Nanobody variants against a DUF4440 domain protein

The target is a DUF4440 domain-containing protein from Pseudomonadota. The site spans several strands, a stretch of helix and nearby loops, and it mixes hydrophobic and aromatic side chains with charged ones.

Target sequence: MTGADDAQDHAEIDALIAAFYGAFDNRGGRATPAEALRDMFLPEAIVTRAAGSGTDTMTVDSFIAPRARMLSDGTLTDFHEWETHARTQVLRDIACRHSTYEKRGLYQGTPYDAGGAKLFQLVRTLRGWRIASIAWEDDP

The binder is a nanobody (VHH) of 115 residues, with this starting sequence: QLQLVESGGGLVQAGGSMRLSCAASRNIRISVYGWHRQAPGKQRELVAKISNIGTYYADSVKGRFTISRDNTKNTVYLQMNSLKVEDTAVYYCAAFDPSDFEIYWGQGTQVTVSS

Computed backbone of the complex, before any changes:
């Protein structure tokens, strides 16, 4: 494993995850780029939310669709989410990223904020790095 | 999933006070909670909202109603003072959970204000 190859992989993963978080930014009326967001994932990727006594496991489409809807129908405005800290480990063609985030917006005009953590599993494909799975939990 | 259970409703004389409670199944610090009401034959309307950084009140209740929450009990309250007959309605607790982009509703509790 060379430092140049490792640095290239880390930079590509950084850019992918920044684009992932940025996909939900609807400030200024920006639309969710659903096709670009879908392309960040393997088609069979699994997205799982931890929710105390239960879990909520989603496909890529069932993760994206409700978010795109709420971000476009006036319910949630001036929303953005950003990574606050990350640690990435790359092992040739697989990687994991431990990510913390914050987010804020206006729910029907009322401001709120939140934070949490996401664990990403990533794989290198012929088209670059892609998300194979996410597990996440908002802070209590 | 988040579950909401309202309590505290009932009959009260005009000018009186009442406190509604809404117990949530998990920590509510990061959610936006709201109280809505629906009088007979009318549309459900927003009464008050609370998040971790702000509150909002409908003009018709501002100064009389106070929304608050107790994160240690996972409970949101609506303190209603100086009640009027027109406050008579079923009151519903609602929550927006930003982690799953979903809106949850309670079953409602009746508040009846008599003259």
């Amino acid at each position: 494993m060379t430092g140049a190859d490792d640095a290239q992989d880390h930079a590509e993963i950084d850019a992918l995850i920044a684009a992932f978080y940025g996909a939900f930014d609807n400030r200024g009326g920006r639309a969710t780029p659903a096709e670009a967001l879908r392309d960040m994932f393997l088609p069979e990727a699994i997205v799982t939310r931890a929710a105390g006594s239960g879990t909520d496991t989603m496909t890529v489409d069932s993760f994206i669709a409700p978010r795109a809807r709420m971000l476009s129908d006036g319910t949630l405005t001036d929303f953005h989410e950003w990574e606050t800290h990350a640690r990435t480990q790359v092992l040739r063609d697989i990687a994991c990223r431990h990510s913390t985030y914050e987010k804020r917006g206006l729910y029907q005009g009322t401001p709120y904020d939140a934070g949490g953590a996401k664990l990403f599993q990533l794989v290198r494909t012929l088209r670059g790095w892609r998300i194979a799975s996410i597990a996440w939990e908002d802070d209590p | 999933q988040l579950q909401l259970v309202e309590s505290g409703g009932g009959l009260v004389q005009a000018g009186g006070s009442m406190r509604l409670s809404c117990a949530a199944s998990r920590n509510i610090r990061i959610s936006v909670y709201g109280w809505h009401r629906q009088a007979p034959g009318k549309q459900r309307e927003l009464v008050a909202k609370i998040s971790n950084i702000g509150t909002y009140y409908a003009d018709s209740v501002k100064g009389r109603f106070t929304i608050s929450r107790d994160n240690t009990k996972n409970t949101v309250y609506l303190q209603m003072n100086s009640l009027k007959v027109e406050d008579t309605a079923v009151y519903y607790c609602a929550a927006f959970d930003p982690s799953d982009f979903e809106i949850y509703w309670g079953q409602g509790t009746q508040v009846t204000v008599s003259s």

All structures and binding outcomes described here are computed, and none is measured. Numbering runs sequentially along each chain and follows no antibody scheme.

In the starting model, all three binding loops (CDRs) of the nanobody meet the target. CDR1 lies against the target's C-terminal end and its Y107 and Y112, while CDR2 follows target Q108 to D113. CDR3 reaches from target R49 to the helix carrying R67, M70 and L71, and also meets Y107 and Y112. Each mutant is built on and compared with the current lead, the best design up to that point.

1. The first mutant is D100I/I103V, and the predicted verdict is an improved binder. In CDR3, D100 forms a salt bridge with target R49. Isoleucine gives up that charge pair but stays against R49 and also reaches target W136. Binder V103, shorter than the isoleucine it replaces, keeps target Y107 and loses M70. Elsewhere, the backbone of binder S99 gains a hydrogen bond to target W136, and the CDR1 contacts shift. Covering W136 with a nonpolar side chain may help, but neither edit can be credited alone. Both carry forward in the current lead.

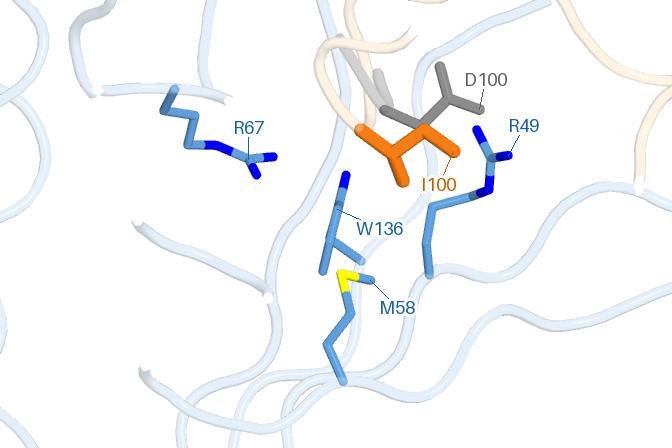
D100I, with the old side chain in gray, the new one in orange, and target R49, M58, R67 and W136 in blue. Here and below, any dashes link polar atoms that lie close in one sampled model; the discussion ignores those that don't recur across predictions.

2. For D97N, the computed verdict is a large loss. In the current lead, CDR3 residue D97 forms a salt bridge with target R49. The mutant cannot be placed reliably on the target, so it offers no contacts to compare. Asparagine is nearly the same size as aspartate but neutral, which suggests that the negative charge is what matters here. D97 stays.

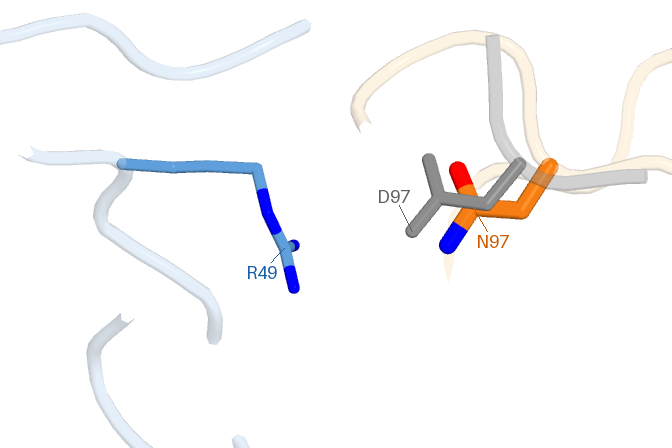
D97N beside target R49.

3. Applied to the current lead, N52K/F101Y is predicted to be detrimental to binding. In CDR2, N52 hydrogen bonds to the backbone and side chain of target D113, whereas lysine finds no stable partner despite its complementary charge. In CDR3, tyrosine keeps the neighbours of F101: target P66, R67, M70, L71, L76 and F79. The cost could come from the lost hydrogen bonds, from putting a hydroxyl in a mostly nonpolar pocket, or from both. Neither edit is kept.

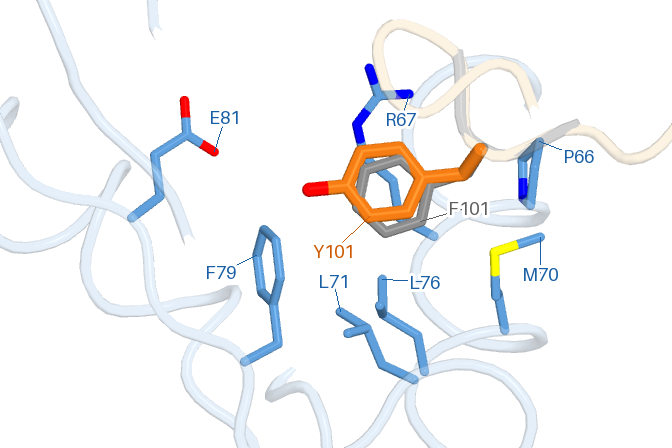
F101Y among target P66, R67, M70, L71, L76, F79 and E81.

4. In silico, I100L should raise affinity for the target. Leucine at this CDR3 position retains the contacts with target R49 and W136 and adds D56 and M58, although the backbone of binder S99 loses its hydrogen bond to W136. Leucine and isoleucine have the same volume, so the gain probably comes from shape: leucine branches farther from the backbone and appears to cover more of the target's sheet. This mutant becomes the current lead.

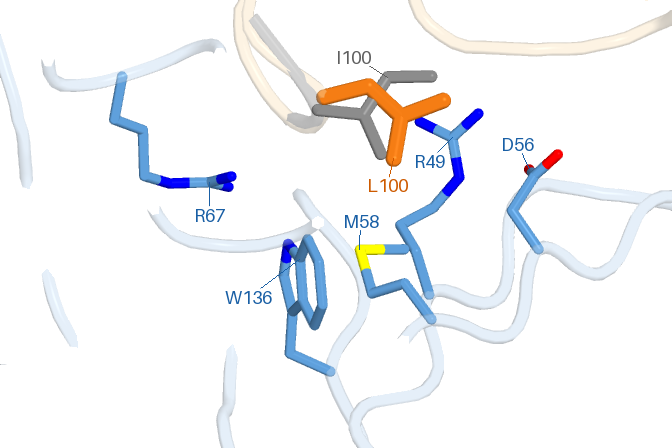
I100L with target R49, D56, M58, R67 and W136.

5. Introduced into the current lead, L100R is a large setback for predicted binding. Leucine rests against target R49, D56, M58 and W136, but with arginine the model finds no dependable arrangement of the complex. Although arginine could in principle pair with target D56, it also brings a long, positively charged side chain close to target R49 and R67. Repulsion and crowding are plausible causes, and L100 is retained.

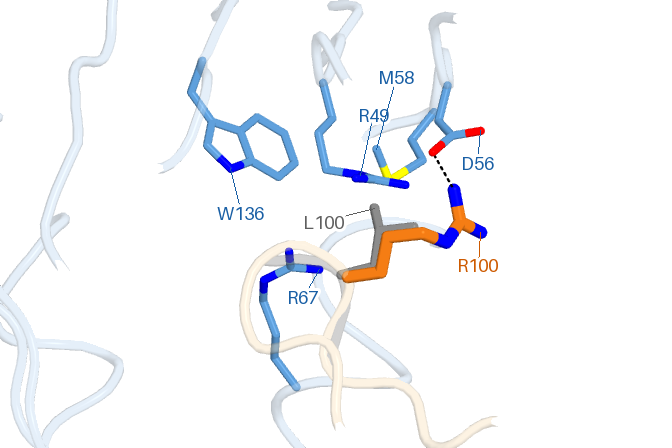
L100R with target R49, D56, M58, R67 and W136.

6. Introducing L100W is expected to lower binding sharply. The binder's placement is again too uncertain to show what replaces the leucine contacts. Tryptophan is largely nonpolar, so hydrophobicity alone does not seem to satisfy this position. Its broad, rigid ring may be too big for the space beside target M58 and W136. The current lead stands.

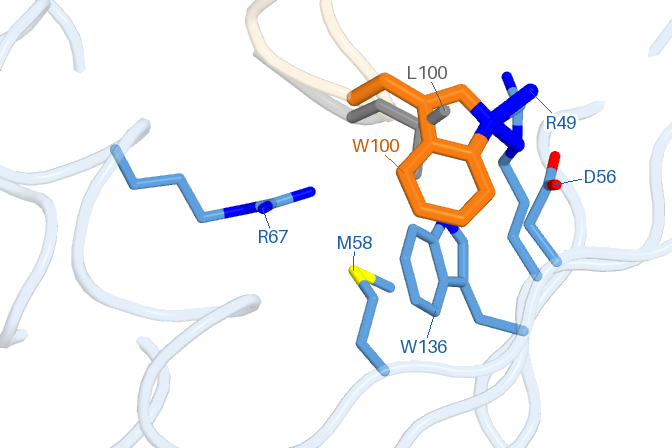
L100W near target R49, D56, M58, R67 and W136.

7. The S51M/Y56M mutant receives a predicted verdict of a roughly equivalent binder. In CDR2, S51 hydrogen bonds to the backbone of target P111 and touches Y112, while methionine leans on target T110 instead. Binder position 56 only grazes T110, as either tyrosine or methionine. Binder N52 also loses its hydrogen bonds to target D113, and binder R29 its contact with target D139. The contacts do not explain why these losses cost so little, and they caution against blaming mutant 3 on the N52 bonds alone. Neither edit carries forward.

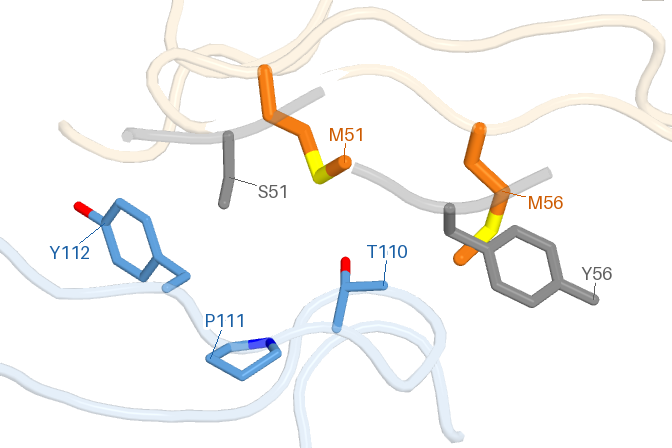
S51M/Y56M alongside target T110, P111 and Y112.

8. For L100D, the computed verdict is a loss. Restoring the starting aspartate restores its salt bridge with target R49, but removes the packing against D56, M58 and W136 and puts a negative charge near the acidic D56. Among other shifts, binder R26 loses a salt bridge with target D56, and binder S99 a hydrogen bond to target W136. A well-fitted nonpolar side chain seems to be worth more here than a charge pair with a repulsive neighbour. L100 stays.

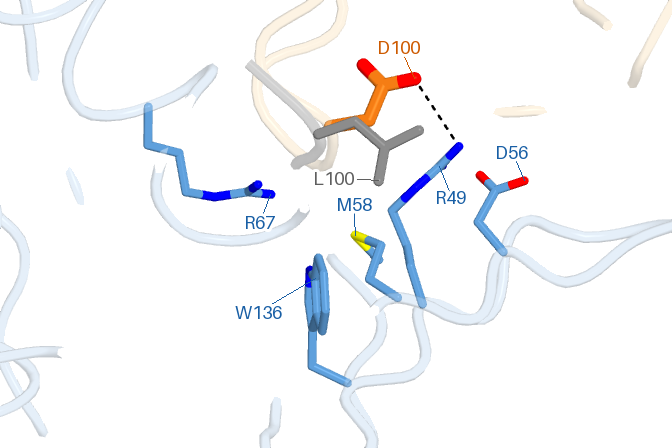
L100D with target R49, D56, M58, R67 and W136.

9. Applied to the current lead, F101V is predicted to be strongly detrimental to binding. Valine still touches target P66, R67 and M70, but falls short of L71, L76 and F79, which the phenyl ring reaches. Nearby in CDR3, P98 and S99 lose hydrogen bonds to target K103 and R49 respectively, though S99 gains one to target D138. The ring probably both fills a hydrophobic pocket and steadies the loop around it. F101 is retained.

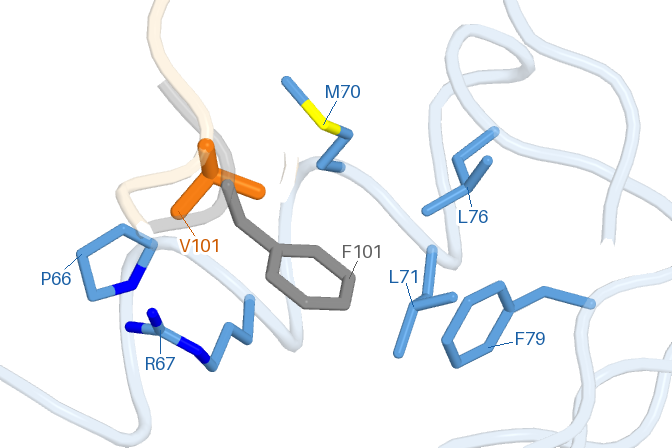
F101V among target P66, R67, M70, L71, L76 and F79.

10. In silico, Y56S should leave affinity about where it is. The CDR2 tyrosine only brushes target T110, and serine forms a hydrogen bond with it, while binder L100 loses contact with target M58. A hydrogen bond at the edge of an interface often adds little because it replaces bonds to water, which may be the case here. The edit is not carried forward.

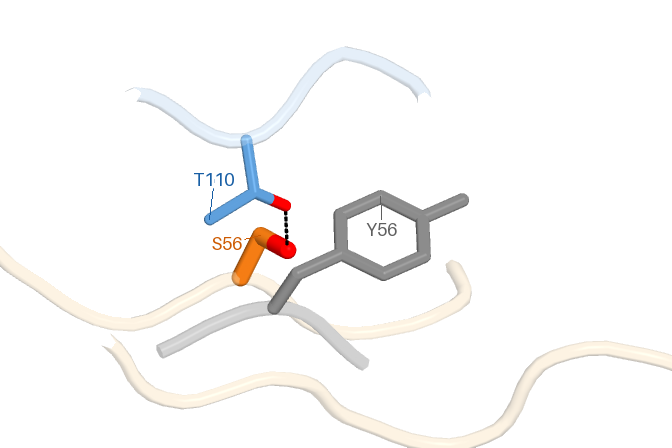
Y56S beside target T110.

11. Introduced into the current lead, F96K is a major setback for modelled binding. F96 in CDR3 sits among target M70, L76, Y107 and Y112, linking the helical side of the site to its tyrosines. The lysine mutant yields no trustworthy model of the complex. The likely reason is that it removes a broad aromatic surface and places a charge in largely nonpolar surroundings. F96 stays.

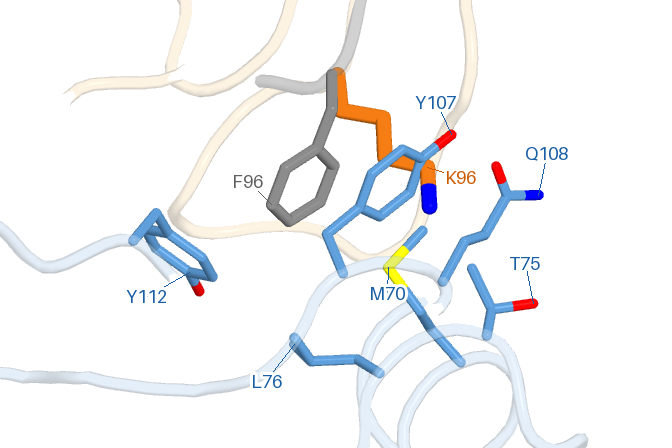
F96K, overlaid on the pose of the current lead, with target M70, T75, L76, Y107, Q108 and Y112.

12. Introducing I53M is expected to leave binding essentially intact. In CDR2, I53 lies along target P111, Y112 and D113. Methionine keeps P111 and Y112 but not D113, and binder L100 loses its contact with target M58. Either nonpolar side chain seems able to cover this stretch of strand. The current lead keeps I53.

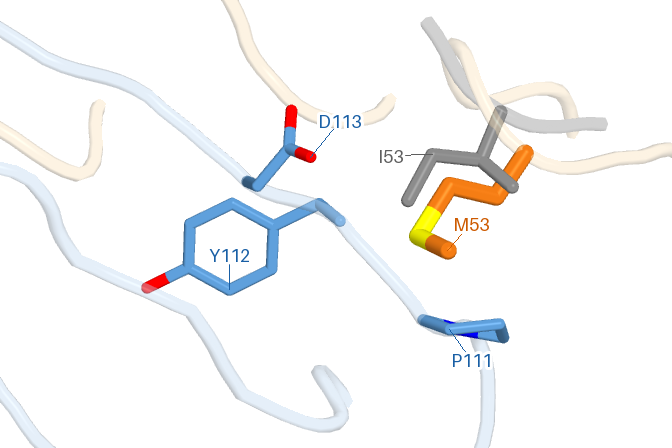
I53M along target P111, Y112 and D113.

13. For the F96L/L100I mutant, the predicted verdict is a severely impaired binder. Leucine at binder position 96 keeps target M70 and Y107 but loses L76 and Y112. Isoleucine at position 100 loses target M58, and the backbone of binder P98 loses its hydrogen bond to target K103. Mutant 4 already places isoleucine below leucine at position 100, but by a smaller margin, so removing the F96 ring probably adds a cost of its own. Both edits are dropped.

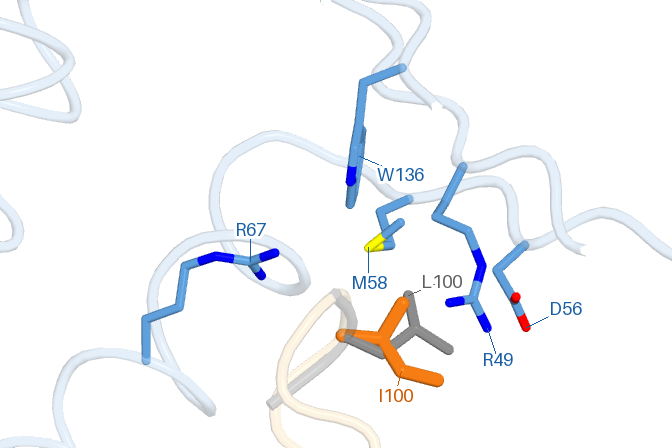
L100I with target R49, D56, M58, R67 and W136.

14. For P98S, the computed verdict is a large gain. In CDR3, P98 touches target Y112 and hydrogen bonds through its backbone to target K103. Serine preserves both interactions and adds a side-chain hydrogen bond to K103, while binder F96 loses contact with target L76. The hydroxyl plausibly suits the lysine's charged amino group, and release from proline's rigid ring may also let the loop settle better. This mutant becomes the current lead.

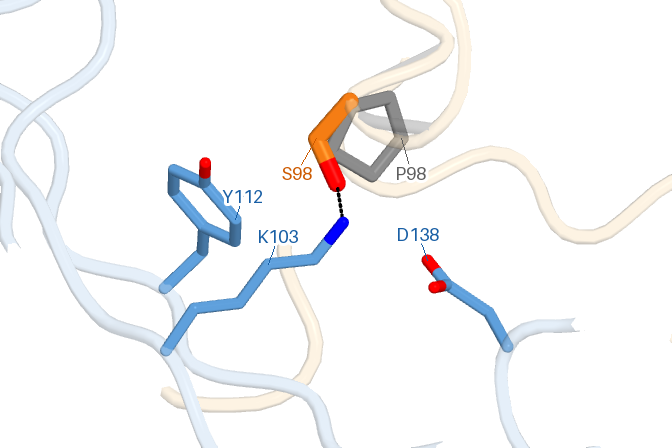
P98S with target K103, Y112 and D138.

15. Applied to the current lead, G54E is predicted to be beneficial for binding. Glycine at this CDR2 position has no lasting contact with the target, whereas glutamate rests against target P111. Binder F96 also regains target L76. No salt bridge appears for the glutamate, so the benefit may come from added contact surface or a small adjustment of the loop, and the role of its charge is unclear. The edit is kept.

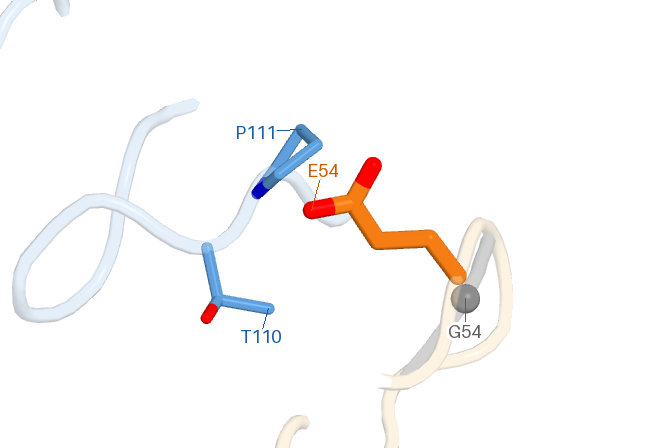
G54E beside target T110 and P111.

The best design overall is mutant 15, which differs from the start by G54E/P98S/D100L/I103V. It ranks far above the starting design in predicted binding, and its interface is modelled with confidence.

Final sequence: QLQLVESGGGLVQAGGSMRLSCAASRNIRISVYGWHRQAPGKQRELVAKISNIETYYADSVKGRFTISRDNTKNTVYLQMNSLKVEDTAVYYCAAFDSSLFEVYWGQGTQVTVSS

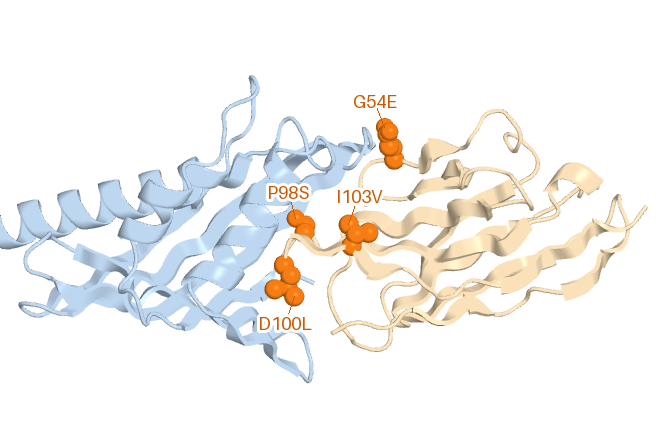
The whole final complex, with the target in pale blue, the binder in pale orange, and side chains that differ from the start as orange spheres.

Against this target, the predictions favor an interface carried mainly by CDR3. They favor phenylalanine at binder position 96, between target M70 and the Y107 and Y112 rings, and at position 101, reaching target L71, L76 and F79. Binder position 100 does best with a medium-sized aliphatic side chain, leucine ahead of isoleucine, against target R49, M58 and W136. Between these anchors, the preferred residues are polar: an acidic binder D97 facing target R49, and a small hydrogen-bonding S98 facing target K103.

CDR2 appears more tolerant. Glutamate is favored over glycine at binder position 54, while the edits tried at 51, 53 and 56 make little difference. The predictions argue against shrinking either phenylalanine, putting lysine at 96, neutralizing D97, combining N52K with F101Y, or giving position 100 a charged or very bulky side chain.